# A minibinder against a bacterial nuclear transport factor 2 family protein

Target sequence: MTTAPVQVLQALLANPRDLANVKSVTTPDVTYVSLSEDNPELKRYLPWTGTNTGPEAIGRAFEGIGRAWETKAFEVREVIEQGDKVAMFGSFTYRGRQSGQEITSPFSLLAKLRDGKIHYLQFLEDTFGTSGTLGRPRS

Starting binder sequence: MSRKEELEEIKKEMMKYLNDLFNQIQKANDEGKDGESKSLKKRYSIAGEGLTILRRAIKKIEEQQ

Predicted starting complex, target first:
């Protein structure tokens, strides 16, 4: 029985820094869009953002996120599947490692599959909120 | 409660269970507990298959309306 698109996306998210895992569920030419497609100002604060190619780029993005924040919670609340596409909506709670500040941000994910593997993935969040947790708190 | 409403409530419970497993996987990964992470991923995969079947059943009911 063919694995459903949501299950493929769930497998990726369960271990996105494990390159063997990522390669098992993505195409070699996978496009990963972290937040904005091209935003030089955002990239200065969040260097992993933008349009990236390849499974290694996904691993690097999640490593960068892990260096900036501790993930306190991640909750999927809605899943929409149609054909070879799956969208997820929910929220996550991050704690900035430098600032100690917490933020609960909405998120969305759009995954597009080709031959049972993710060939496109985009992750969106409240960048105003999350970027505010990167610096040292002001007195 | 209609059959669809009953299945939607079960889906909600399964989503909650999957979210709990996902957070446990992330915690195990962060703590370097590879054996625990692998075991949790198997449970997560099995539960995910169950939820896929449930979504299909709900969709079939919707198509009959």

All structures and binding outcomes described here are computational predictions, not experimental measurements.

## The binder's first helix and the target's strand

Trial 1 made Phe22Tyr, Ser45Gly and Arg56Leu in the starting binder, the initial baseline. Phe22 packed against the target's Leu13, Ala14 and Phe74, Ser45 had no steady contact, and Arg56 grazed the target's Met1. The variant scored far below the baseline and could not be placed reliably on the target. A hydroxyl may have suited that nonpolar patch poorly, or glycine may have loosened the second helix.

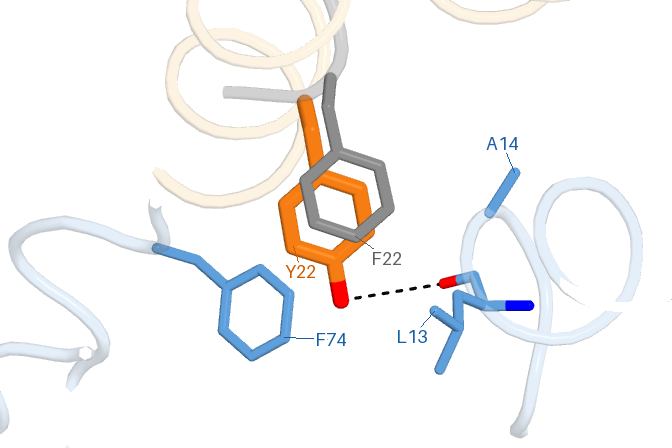
Phe22Tyr beside the target's Leu13, Ala14 and Phe74, with the old side chain gray, the new one orange and target residues blue. Here and below, any dashes link polar atoms that lie close in one sampled model; the description keeps to bonds found in a majority of the models.

Trial 2 paired Asn19Ala with Asn29Ile. Asn19 lay against the target's Glu75 and Val76 and hydrogen-bonded to the Val76 backbone, while Asn29 bonded to the backbone of the target's Ala14. The pair was expected to reduce affinity sharply, and the binding mode was uncertain. Neither new side chain could form hydrogen bonds, so two anchors were probably lost.

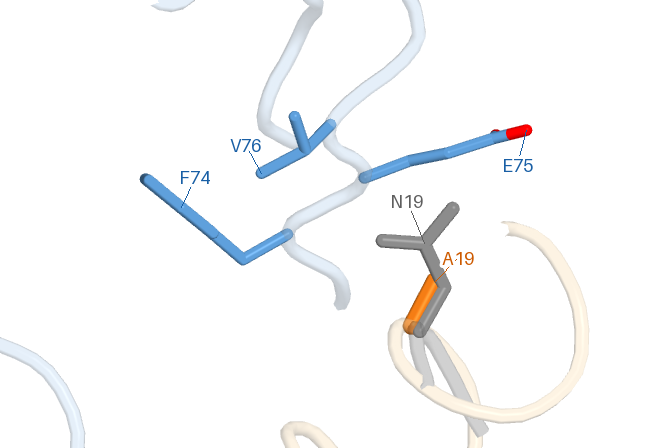
Asn19Ala, overlaid on the baseline pose, with the target's Phe74, Glu75 and Val76.

Trial 3 combined Met15Trp, Asn19Leu and Asn29Asp, changing the same two asparagines and a methionine that rested on the target's Val76 and Arg77. This was a much poorer predicted binder, with no dependable pose. Leucine and aspartate lacked asparagine's hydrogen-bond donor, and tryptophan may have been too bulky.

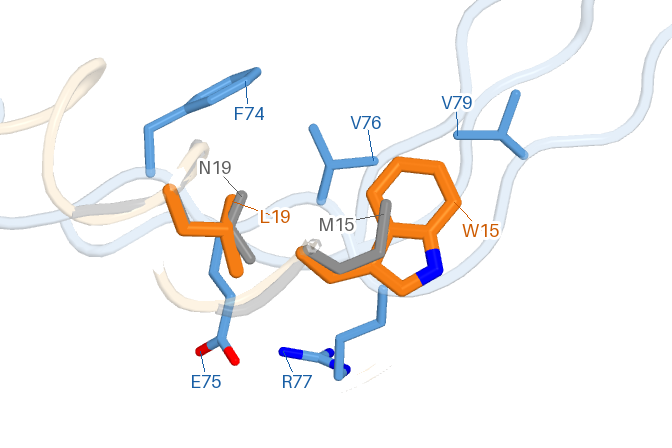
Asn19Leu and Met15Trp, overlaid on the baseline pose, along the target's Phe74 to Arg77 and Val79.

## Contacts across both binder helices

Trial 4 tested Gly48Tyr in the second helix, where glycine only brushed the target's Gln7 and Gln10. By the score it was far inferior, and its position on the target was unresolved. The binder and target helices probably approached too closely here to admit an aromatic ring.

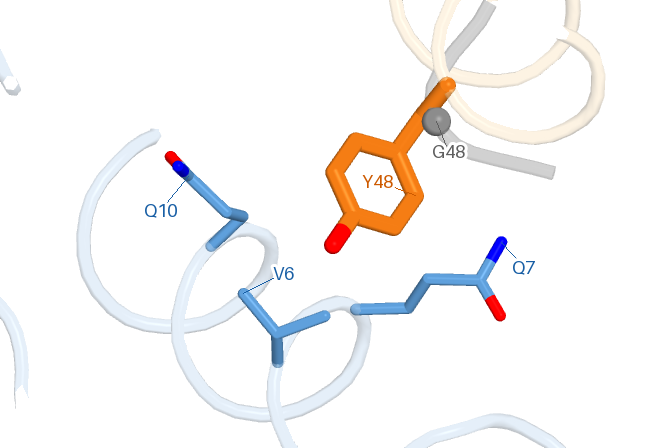
Gly48Tyr facing the target's Val6, Gln7 and Gln10.

Trial 5 introduced Met15Leu, at the contact with the target's Val76 and Arg77, and Ile25Val, where isoleucine just reached the target's Ala14. It scored below the baseline, without a trustworthy pose. Both substitutions kept nonpolar character but shortened the side chain, suggesting that reach mattered at one site or both.

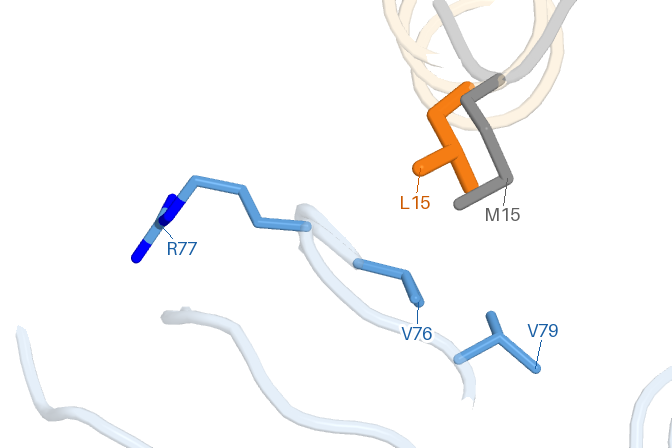
Met15Leu near the target's Val76, Arg77 and Val79.

Trial 6 made Phe22Arg, Ser45Thr and Glu49Gln. Phe22 sat on the target's patch around Leu13 and Phe74, Ser45 had no regular partner, and Glu49 skimmed the target's Gln7. Predicted affinity dropped steeply, and the model settled on no clear arrangement. A charge on the nonpolar patch seemed the likeliest cause, since the other substitutions were mild.

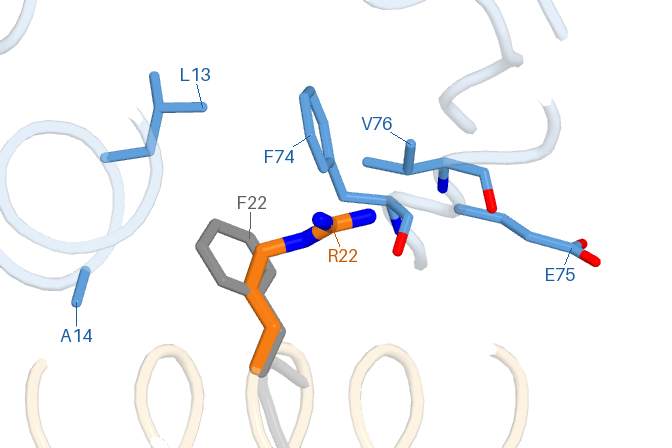
Phe22Arg, overlaid on the baseline pose, with the target's Leu13, Ala14 and Phe74 to Val76.

In trial 7, Asn19Ser and Phe22Leu altered the residue bonded to the target's Val76 backbone and the ring on its Leu13, Ala14 and Phe74. The result was a far poorer predicted binder whose pose was in doubt. Serine may have been too short for the bond, and leucine may have covered too little of the patch.

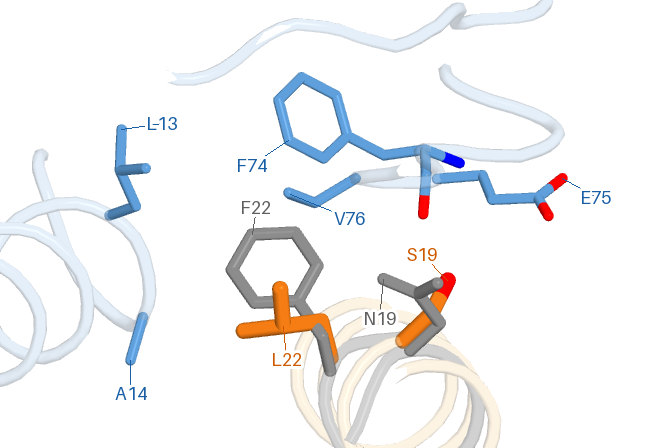
Asn19Ser and Phe22Leu, overlaid on the baseline pose, with the target's Leu13, Ala14 and Phe74 to Val76.

Trial 8 brought together Met15Tyr, Gln26Ser and Arg55His. Met15 lay on the target's Val76 and Arg77, Gln26 hydrogen-bonded to its Ala14 backbone, and Arg55 packed on its Val79. The variant scored well below the baseline, with no convincing placement. Rigid rings may have fitted poorly where flexible chains had lain, though the substitutions could not be judged separately.

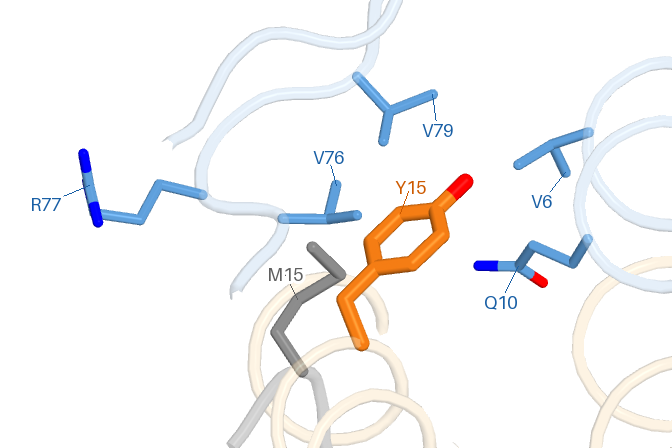
Met15Tyr among the target's Val6, Gln10, Val76, Arg77 and Val79.

## The C-terminal half of the binder's second helix

Trial 9 tried Thr52Leu alone. Threonine packed on the target's Ala4 and hydrogen-bonded to its Gln7. The substitution was expected to reduce affinity, and it left the pose uncertain. In this background, the added nonpolar surface may not have repaid the loss of the hydrogen bond.

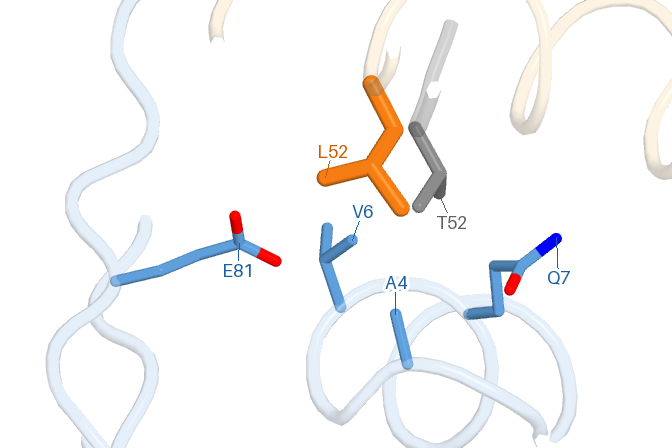
Thr52Leu beside the target's Ala4, Val6, Gln7 and Glu81.

Trial 10 joined Glu49Phe, at a slight contact with the target's Gln7, to Arg55Lys, at the contact with its Val79. The design was inferior by the score and lacked a reliable pose. Lysine kept the charge but not arginine's broad, flat tip, which may have mattered, as may the new ring near a polar residue.

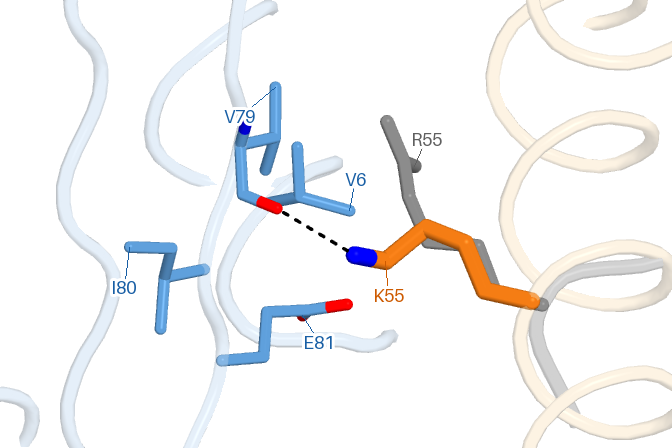
Arg55Lys with the target's Val6, Val79, Ile80 and Glu81.

## The middle of the binder's first helix

Trial 11 made Leu18Phe and Asn19Asp. Leu18 hardly reached the target's Gln10, whereas Asn19 bonded to its Val76 backbone. The variant scored far below the baseline, and no firm pose emerged. Aspartate kept asparagine's shape but could not donate a hydrogen bond, and it may have been repelled by the target's Glu75. Phenylalanine may also have crowded the interface.

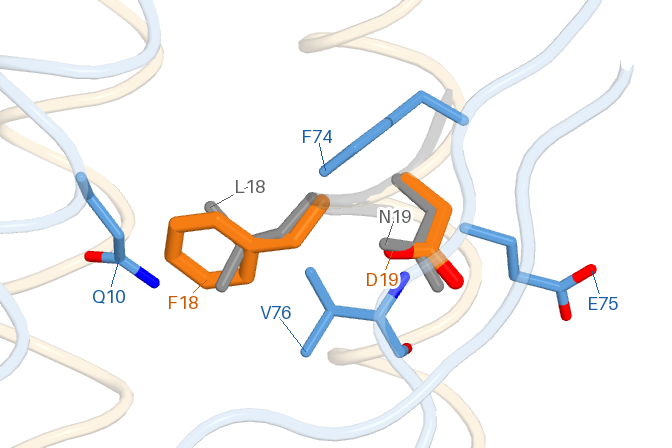
Asn19Asp and Leu18Phe, overlaid on the baseline pose, with the target's Gln10 and Phe74 to Val76.

Trial 12 tested Asn23Val, replacing a residue that hydrogen-bonded to the backbone of the target's Phe74. This was a better predicted binder and became the baseline. Val23 packed on the target's Lys72 and Ala73. Elsewhere, the binder's Gln26 gained contact with the target's Thr71, and Asp30 formed a salt bridge with the target's Arg97. The binder's Asn19 traded packing on Val76 for packing on Phe74 while keeping its hydrogen bond. A compact nonpolar side chain apparently seated the helix better along the strand.

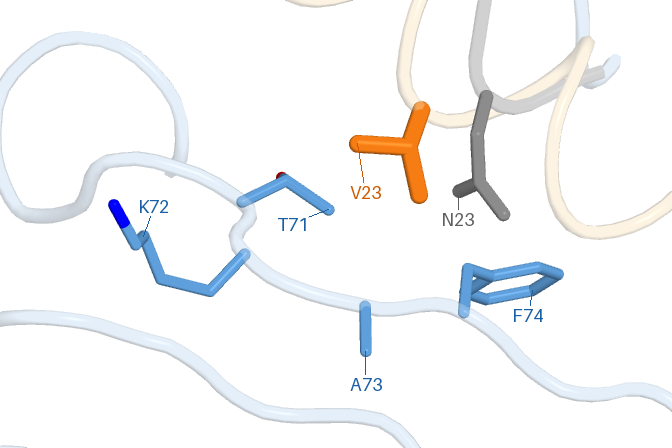
Asn23Val against the target's Thr71, Lys72, Ala73 and Phe74.

Trial 13 added Leu18Lys, Asn19His and Arg56Lys to the Val23 baseline. Leu18 and Arg56 only grazed the target's Gln10 and Ala4, respectively, while Asn19 lay on its Phe74 and Glu75 and bonded to Val76. The set was expected to reduce affinity greatly, and its pose was unreliable. Histidine could form hydrogen bonds, but perhaps not with the geometry this backbone required.

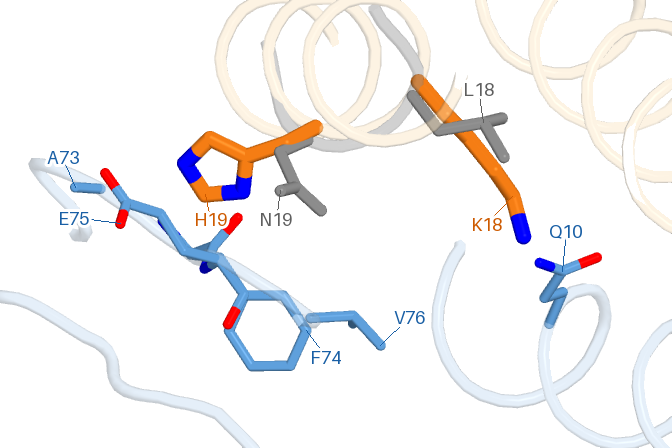
Asn19His and Leu18Lys, overlaid on the baseline pose, with the target's Gln10 and Ala73 to Val76.

Trial 14 combined Asn19Val, Phe22Gln and Lys41Leu. Asn19 held the target's strand, Phe22 covered its Leu13 and Phe74, and Lys41 rested on its Ala14 and Asn15. By the score the variant was much inferior, and it could not be positioned with confidence. Putting a nonpolar group at the hydrogen-bonding site and a polar one on the nonpolar patch probably mismatched both.

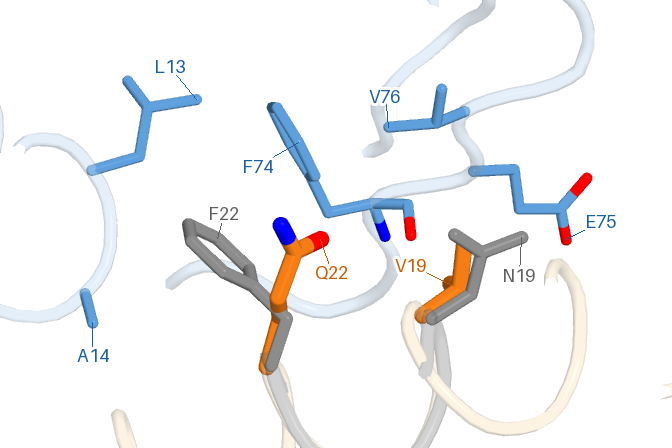
Phe22Gln and Asn19Val, overlaid on the baseline pose, with the target's Leu13, Ala14 and Phe74 to Val76.

## Around the target's N-terminal helix

Trial 15 made Lys41Arg, Tyr44Phe and Thr52Leu. Lys41 touched the target's Ala14 and Asn15, and Tyr44 its Gln10 and Ala14. In this baseline, Thr52 only brushed the target's Ala4, Val6 and Gln7. The variant scored above the baseline, and all three substitutions were carried forward. Arg41 and Phe44 kept the old contacts, and Leu52 packed on the three residues that threonine had brushed. Unlike in trial 9, threonine had no hydrogen bond to give up, which might explain the different outcome, although the other two substitutions could also have been responsible.

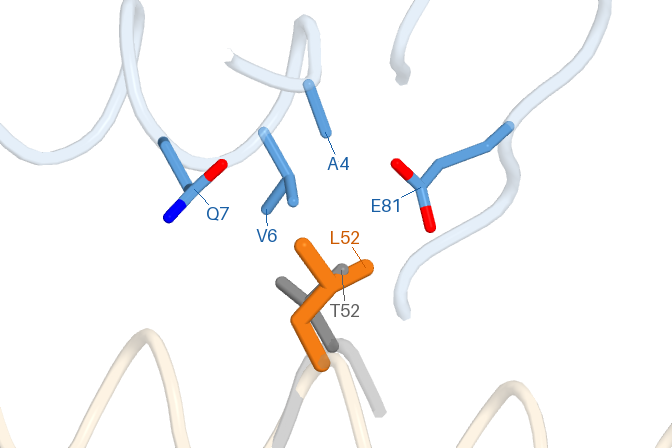
Thr52Leu with the target's Ala4, Val6, Gln7 and Glu81.

Trial 16 paired Met15His with Leu52Asp. Met15 packed on the target's Arg77, and Leu52 on its Ala4, Val6 and Gln7. The outcome was a much poorer predicted binder. His15 made only glancing contact with the target's Val76 and Val79, and Asp52 sat close to the target's Glu81. Lost packing and repulsion between the two acids probably both contributed.

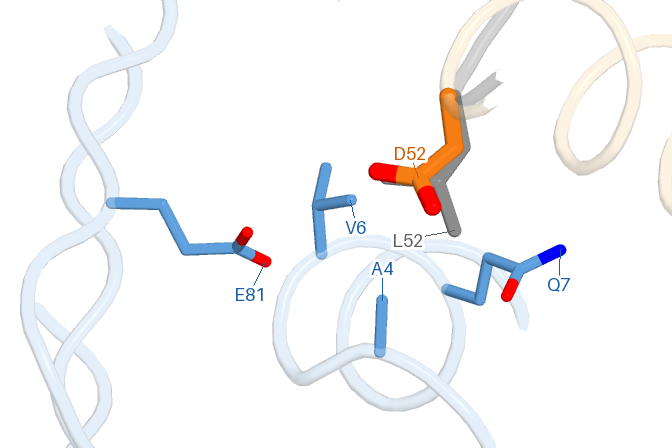
Leu52Asp near the target's Ala4, Val6, Gln7 and Glu81.

Trial 17 introduced Leu18Ala and Gln26Asn. Leu18 by then had no consistent target contact, and Gln26 lay on the target's Thr71. The pair was expected to enhance affinity and was kept. Ala18 remained out of contact, Asn26 still touched Thr71, and the binder's Ile25 now packed on the target's Ala14. Smaller side chains may have let the helix settle closer, but the contacts did not show which substitution helped.

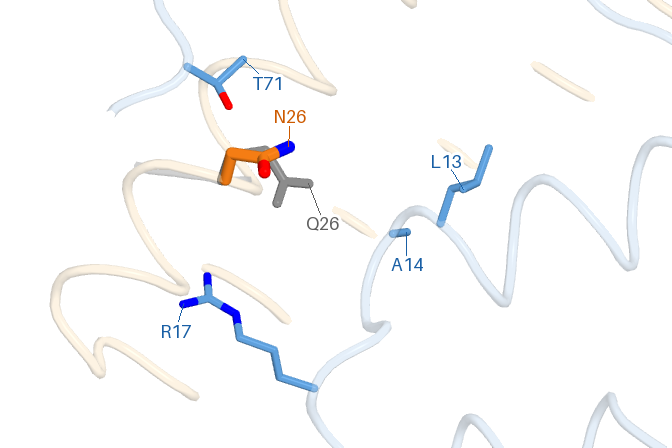
Gln26Asn with the target's Leu13, Ala14, Arg17 and Thr71.

## What the target wants from a binder

The best design came from trial 17 and carried Leu18Ala, Asn23Val, Gln26Asn, Lys41Arg, Tyr44Phe and Thr52Leu. It scored far above the starting binder, and its interface was predicted with confidence.

Final binder sequence: MSRKEELEEIKKEMMKYANDLFVQINKANDEGKDGESKSLRKRFSIAGEGLLILRRAIKKIEEQQ

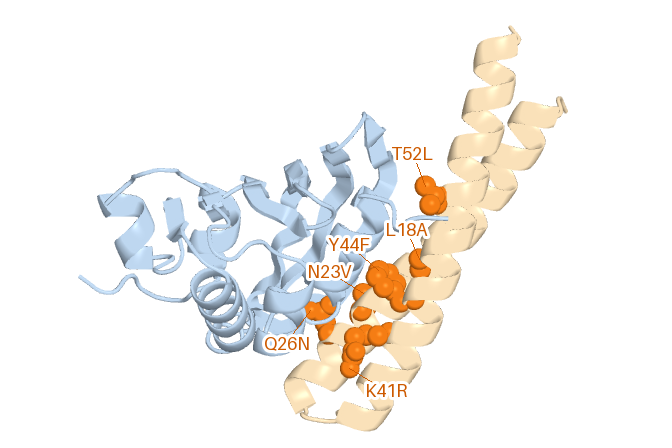
The final complex, with the target pale blue, the binder pale orange and side chains that differ from the start as orange spheres.

On the binder's first helix, the predictions favored flexible Met15 over the target's Val76 and Arg77, an amide at Asn19 for the Val76 backbone, and a nonpolar ring at Phe22 over Leu13 and Phe74. Every variant altering one of these scored lower, though always with other substitutions present. The clearest single gain was compact, nonpolar Val23 on the target's Lys72 and Ala73. Further along, Ile25 and Asn29 engaged the target's Ala14, Asn26 met its Thr71, and acidic Asp30 paired with its Arg17 and Arg97.

On the second helix, the predictions favored Arg41 and Phe44 around the target's Ala14, together with Leu52 on its Ala4 and Gln7, although leucine alone had scored lower in the starting binder. Long, positive Arg55 lay on the target's Val79 and formed a salt bridge with its Glu81. The changes to avoid, by these predictions, were bulk at binder position 48 and, less certainly, polar groups at 22, loss of the amide at 19, and a negative charge at 52 near the target's Glu81.